# Editing a minibinder against a CBS domain-containing protein

The target is a CBS domain-containing protein from Actinomycetota.

Target sequence: MARWGGWARASDGLPGDVQVRDVMTPAPETVTLDAPLTAVARLMAEKNIGDVIVVEPGTERVAGIVTDRDIAIRAVAEGRNPDTTTVEEIFSRDLVAAGPADSVRRVIDLMEDLKVRRLPVVEADRAVGIVSLGDLAVETNVGSAIAEISAAAPDR

Starting binder sequence: DSLIQVLHRIFRRFLREDIDEYRERFERMRERGELDPEELRRLAERFEHLADRAERAAEAIREEDPDAAEEYLELREEALENARAARRLLQ

Structure prediction before any mutation:
């Protein structure tokens, strides 16, 4: 319910315990396993993104992730027709994701360690959001909320 | 380090890496003499995008860490110089 910038409290947990749900972008882009690669590439271009969460058809259950690198290497380099090749044939089941209750600090450390700039946010096998390091850095309301949590520490 | 200091240190590293990658691509284009206008335009736009992100991040951190903000502005200027160099070759 509460909005960024005015709600996050240091007392919700440890110092720096801003939760991923407080900073994530909800309603992430997804594609289904049966989507043709042309549709995925078009979505990537339209949204200026390099990866898309993959879900099962007819549900929103997360199956994995597909990247522009996956398409380039596993389809284009192998001469596969992107109009008839589906996501299921080339996606990655090994999805690294955050939970909405994870601390933002843990997520930022994970991004550094894995050298990734975006992480899907998954709850109960559902894609509930996306967290992006660059968006966190450029959004002033996020920086203000993080600063307010630090400043709320006792003055003694 | 505070959370916001860690965030901006990592993001500055990513910006540096992207600027370096695009600069090296631009240098290779010039060395080969293959100056396709569409590729040059796309490259300039990528540098301009990185500059915009650096500027907005500088604004976001300025009050908390003015030195970090200044580092972002240096990255911005470097990206813009490369963008201008690429656009000059389009003329």
């Amino acid at each position: 319910m509460a909005r960024w910038g005015g709600w996050a409290r240091a007392s919700d947990g440890l110092p720096g315990d801003v939760q991923v749900r407080d900073v994530m972008t909800p309603a992430p882009e997804t594609v289904t396993l049966d989507a043709p690669l042309t549709a995925v590439a078009r979505l990537m271009a339209e949204k200026n993104i390099g990866d898309v969460i993959v879900v099962e058809p007819g549900t929103e259950r997360v199956a994995g992730i597909v990247t522009d690198r996956d398409i380039a290497i596993r389809a284009v380099a192998e001469g596969r027709n992107p109009d008839t090749t589906t996501v299921e044939e080339i996606f990655s089941r090994d999805l690294v994701a955050a939970g909405p209750a994870d601390s933002v600090r843990r997520v930022i450390d994970l991004m550094e360690d894995l050298k990734v700039r975006r992480l899907p946010v998954v709850e109960a096998d559902r894609a509930v959001g996306i967290v992006s390091l660059g968006d966190l850095a450029v959004e002033t309301n996020v920086g203000s909320a993080i600063a307010e949590i630090s400043a709320a520490a006792p003055d003694r | 380090d505070s959370l916001i200091q860690v965030l901006h240190r990592i993001f500055r590293r990513f910006l540096r890496e992207d600027i370096d990658e695009y600069r090296e691509r631009f240098e290779r284009m010039r060395e080969r003499g293959e100056l396709d206008p569409e590729e040059l335009r796309r490259l300039a736009e990528r540098f301009e995008h990185l500059a915009d992100r650096a500027e907005r991040a500088a604004e976001a951190i300025r009050e908390e860490d003015p030195d970090a903000a200044e580092e972002y502005l240096e990255l911005r200027e470097e990206a813009l110089e490369n963008a201008r160099a690429a656009r000059r070759l389009l003329q």

Every structure and binding outcome here comes from computational prediction rather than measurement.

## L7M

L7, in the binder's first helix, packs against target residues I108, L133, L136 and A137. Should the L7M variant be considered a predicted downgrade from the starting design?

No, it is essentially a lateral move, and L7 stays. Methionine keeps those contacts and reaches the target's I146, while binder L3 gains a backbone hydrogen bond to target S150. This greasy patch seems to accept either side chain.

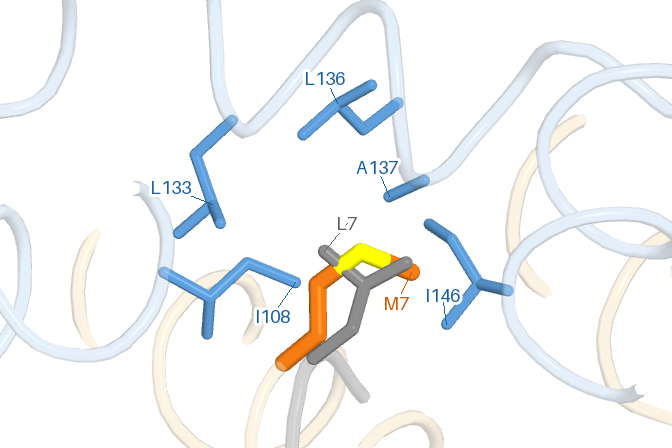
L7M beside target I108, L133, L136, A137 and I146, with the old side chain gray, the new one orange and target residues blue. Dashes in these pictures mark polar contacts in a single prediction; only those that persist from model to model count as bonds in the text.

## R53V

R53, in the binder's second helix, rests on target G134 and forms a salt bridge with target D135. Does R53V make this a better binder in the predictions?

No, a worse one, and the edit is dropped. The variant has no reliably predicted pose, so its contacts cannot be read. A short, greasy side chain may be a poor neighbour for an aspartate.

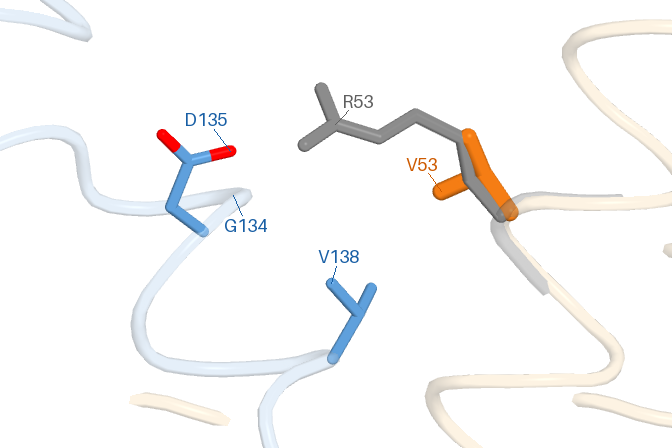
R53V near target G134, D135 and V138, with the variant laid onto the earlier design's pose.

## R53M

Methionine now replaces the same arginine, the partner of target G134 and D135. Could R53M cost the binder some of its predicted grip?

Yes, the modelled grip loosens, and R53 stays. Methionine still lies against G134 but cannot pair with D135. Length without a polar tip appears insufficient here.

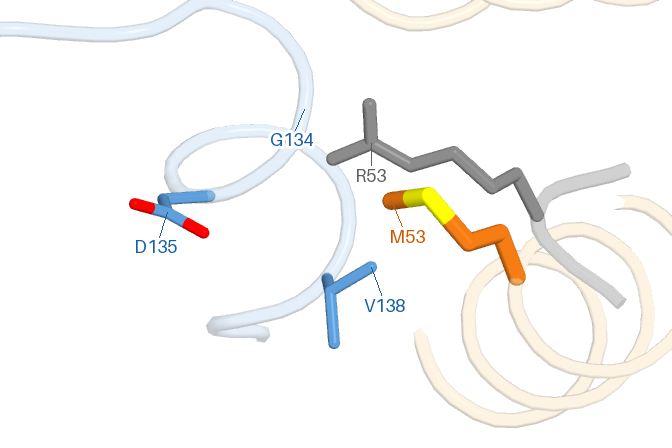
R53M near target G134, D135 and V138.

## F14Q

F14, in the binder's first helix, packs against the target's loop residue R117 and helical L133. Does F14Q weaken the predicted interaction?

No, the interaction tightens, and this variant becomes the current lead. Glutamine keeps the R117 contact and gives up L133. A side chain with a polar end may suit the charged surroundings of R117 better than a purely hydrophobic ring.

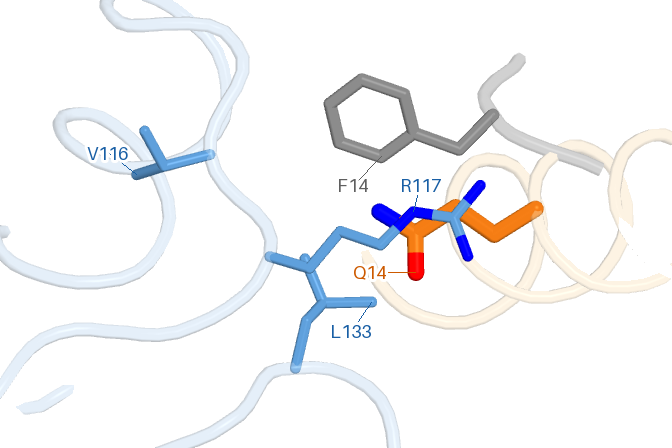
F14Q near target V116, R117 and L133.

## F11W

In the current lead, binder F11 sits against target L133, G134, A137 and V138. How does F11W compare in predicted binding?

It probably underperforms by a wide margin, so F11 stays. No dependable pose emerges for the variant. Phenylalanine lies close against a helix surface formed partly by glycine and alanine, and the larger indole ring likely does not fit there.

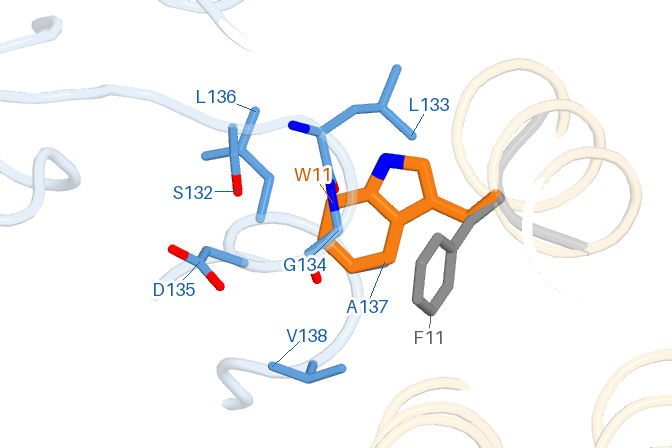
F11W beside target residues S132 through V138, with the variant laid onto the earlier design's pose.

## R53H

Binder R53 now hydrogen bonds to the backbone of target G134, besides packing on it and pairing with target D135. Should R53H be considered a predicted downgrade from the current lead?

Yes, a large one, and it is discarded. Histidine loses these interactions and only grazes target V138. Its stiff, mostly neutral ring may neither reach D135 nor settle comfortably nearby.

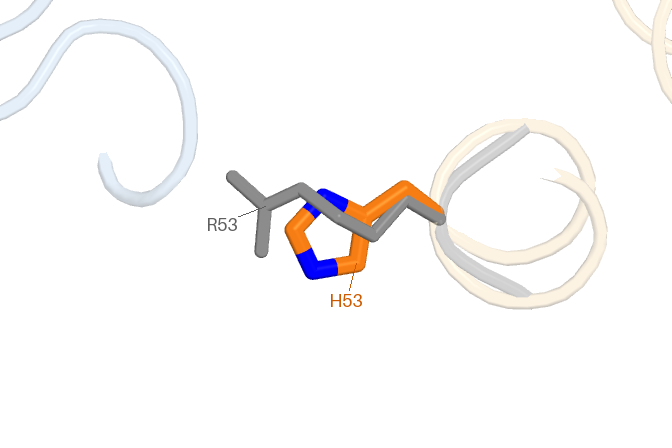
R53H with the old binder laid onto the new pose, where no target residue is close enough to be drawn.

## I10M

I10, in the binder's first helix, packs against target E112 and L133. Is I10M expected to make a better binder?

Yes, and it joins F14Q in the current lead. Methionine keeps both neighbours and adds target I108, although binder R13 loses its salt bridge to E112. The flexible, unbranched chain probably fits between the two target helices better than isoleucine does.

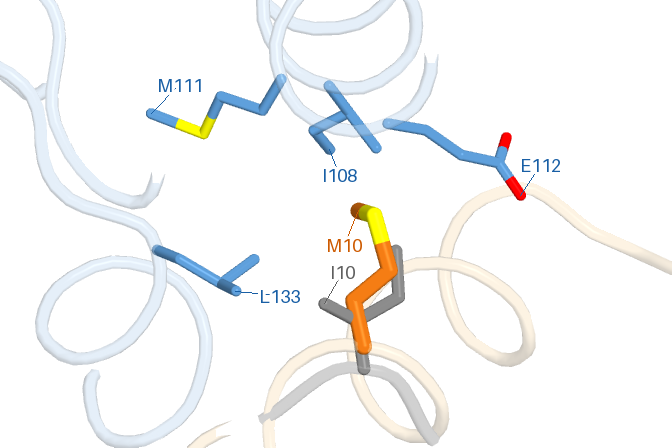
I10M among target I108, M111, E112 and L133.

## I4L

Near the start of the binder's first helix, I4 touches target I146. Could I4L cost some of the modelled grip?

No, the grip stays about as before, and I4 is kept. Leucine touches target G143 as well as I146. Moving a branch on a similarly sized hydrophobic side chain seems to matter little here.

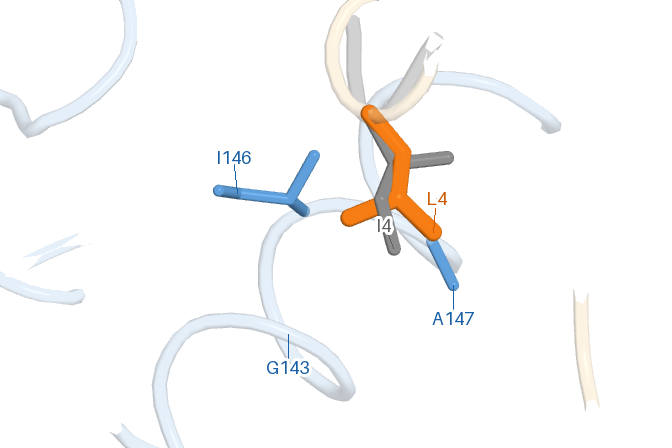
I4L near target G143, I146 and A147.

## D18M

D18, further along the binder's first helix, forms a salt bridge with target R117. Does D18M weaken the computed interaction?

Yes, it weakens it greatly, so D18 stays. Methionine only brushes R117. The likely cause is the loss of a negative charge beside that arginine, which a hydrophobic side chain cannot replace.

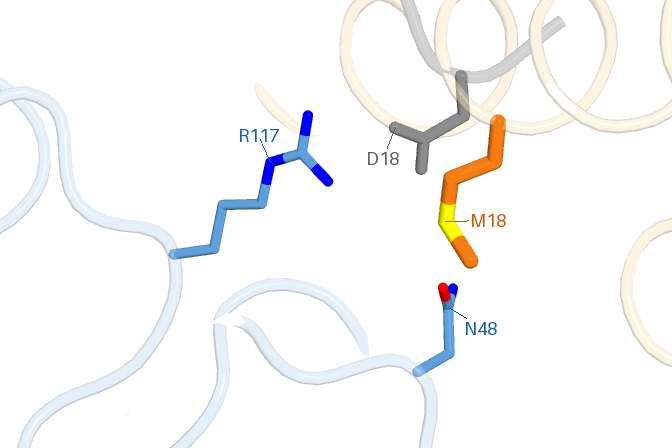
D18M near target N48 and R117.

## V6R

V6, in the binder's first helix, makes only glancing contact with target I108 and E112. How is V6R predicted to fare against the current lead?

It probably outperforms it, and the current lead becomes V6R/I10M/F14Q. Arginine forms salt bridges with target D109 and E112. These acids lie about a turn apart on one helix, and a long, positive side chain appears well placed to serve both.

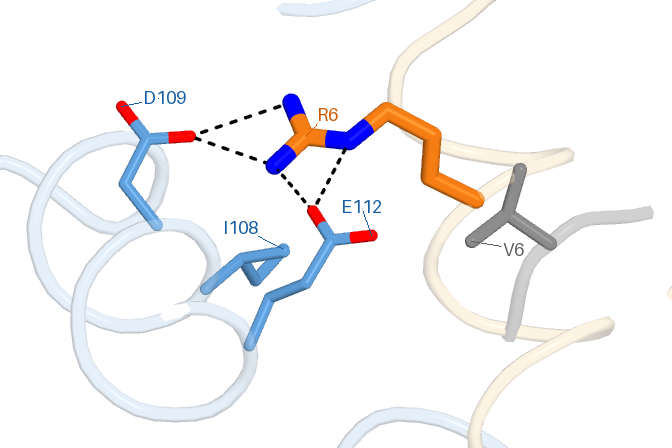
V6R near target I108, D109 and E112.

## A57I

A57, in the binder's second helix, lightly touches target A137 and V138. Should A57I be considered a downgrade in predicted binding?

Yes, a severe one, and A57 stays. The pose shifts, with isoleucine just skimming target A137 and N141. Binder I4 picks up target G13, L14 and T140, but binder F11 and R56 lose target V138, and binder R53 loses its bridge to target D135. The added bulk probably pushes the binder out of its seat.

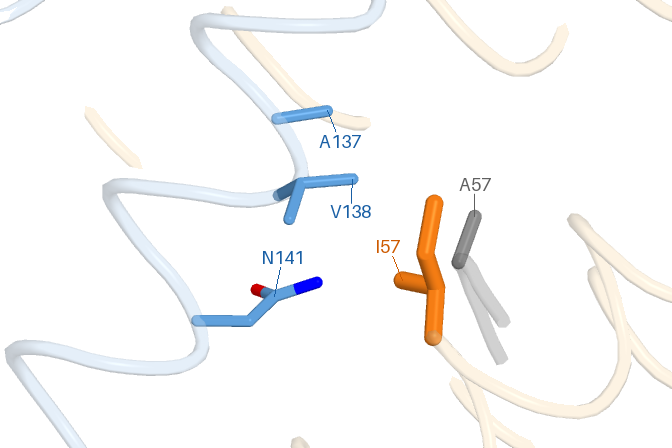
A57I near target A137, V138 and N141.

## M10F

In the current lead, binder M10 nestles against target M111, E112 and L133. Does M10F make a better binder in the model?

No, a far worse one, so methionine remains. Phenylalanine touches the same residues, so the contacts do not explain the drop. A rigid ring may be harder to accommodate than a chain that can bend.

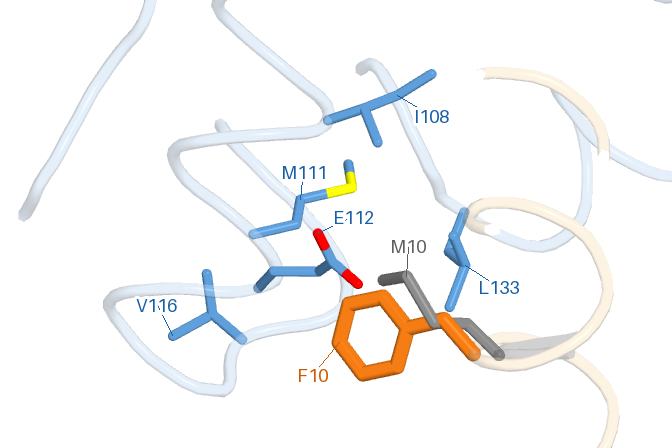
M10F among target I108, M111, E112, V116 and L133.

## R53N

Binder R53 still lies on target G134 and pairs with target D135. Could R53N cost the current lead some of its predicted grip?

No, the grip stays much as before, and R53 is retained. Asparagine loses both contacts and scarcely touches target V138, so the salt bridge is not indispensable in this design. A small polar residue may be tolerated where valine, methionine and histidine are not. However, those variants lack R6 and M10, which could also account for the difference.

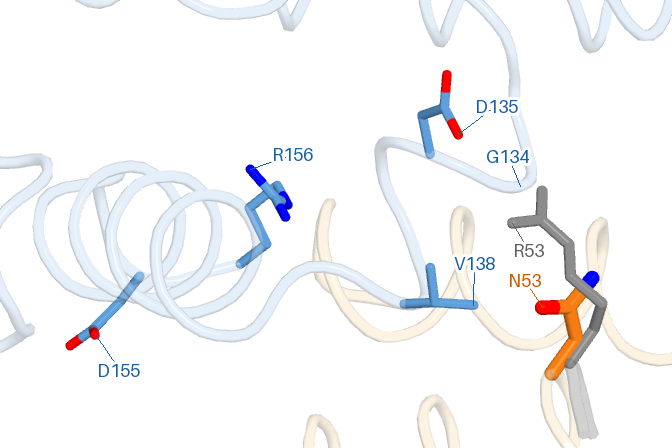
R53N near target G134, D135, V138, D155 and R156.

## A60L

A60, in the binder's second helix, makes faint contact with target A137. Does A60L weaken the modelled interaction?

No, the interaction is essentially unaffected, and A60 stays. Leucine packs against target V138, E139 and T140, and binder Q14 gains target L133. There seems to be room for bulk here, but extra contact brings no clear predicted benefit.

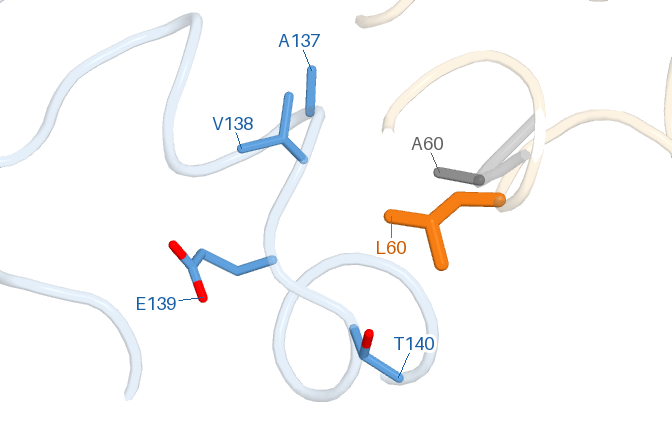
A60L near target A137, V138, E139 and T140.

## Q14Y

Binder Q14 rests against target R117. How does Q14Y compare with the current lead in expected binding?

It probably matches it, and Q14 is kept. Tyrosine touches R117 and target L133, while binder M10 loses target M111 and binder F11 loses L133. Gains and losses may cancel. Tyrosine also shares with glutamine a polar end, which the original phenylalanine lacks.

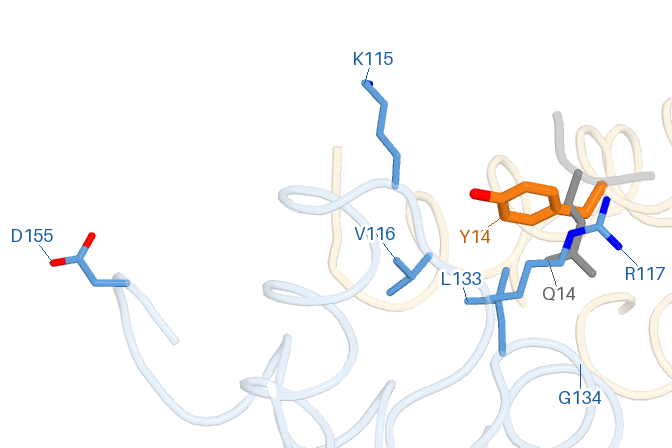
Q14Y near target K115, V116, R117, L133, G134 and D155.

## R9M

R9, in the binder's first helix, only just reaches target E112. Should R9M be considered a predicted downgrade?

No, it is essentially a lateral move, and R9 stays. Methionine makes no consistent target contact, though binder Q14 gains target L133. With binder R6 already pairing with E112, the charge at position 9 probably adds little.

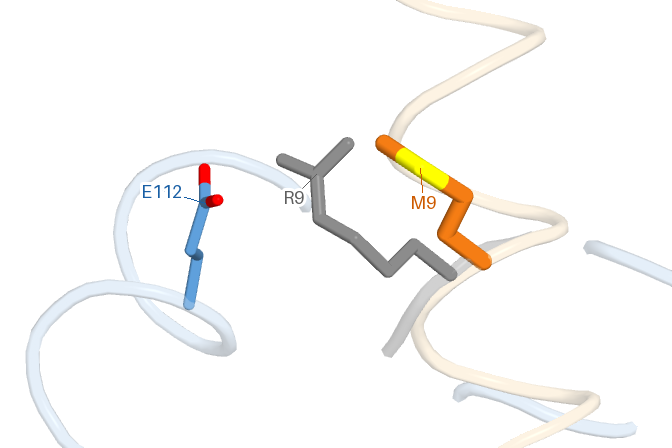
R9M near target E112.

## The resulting design

The best design overall is V6R/I10M/F14Q. It is predicted to bind far better than the starting design, with a confidently modelled interface.

Final binder sequence: DSLIQRLHRMFRRQLREDIDEYRERFERMRERGELDPEELRRLAERFEHLADRAERAAEAIREEDPDAAEEYLELREEALENARAARRLLQ

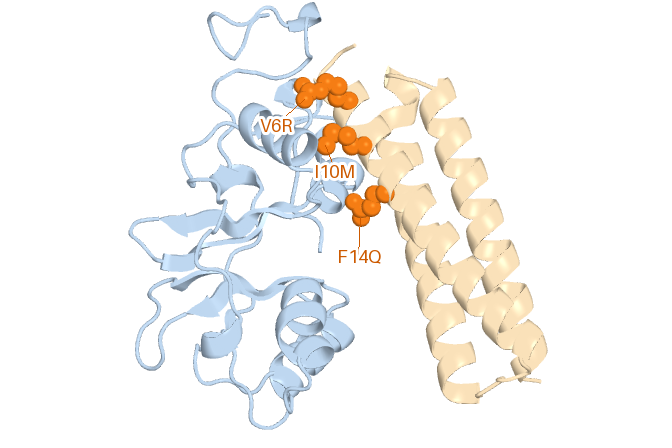
The whole final complex, with the target pale blue, the binder pale orange and side chains that differ from the start shown as orange spheres.

## What this target wants from a binder

The predictions favor a helix that lays hydrophobic side chains, the binder's L3, L7, M10 and F11, across the target surface formed by I108, M111 and L133 through V138. Leucine or methionine serves at position 7, flexible methionine does best of those tried at 10, and phenylalanine suits 11.

Around this core, they favor matching charges: binder R6 against target D109 and E112, and binder E17 and D18 against target R117. Beside that arginine, position 14 does well with glutamine or tyrosine. From the second helix, binder R56 covers target V138 and binder R53 pairs with target D135, although asparagine is tolerated at 53 in the final design.

The predictions disfavor larger rings at binder positions 10 and 11, isoleucine in place of the small A57, a hydrophobic replacement for D18, and valine, methionine or histidine at 53. The edits tried at 4, 9 and 60 change little, and added contacts alone are no promise of better predicted binding.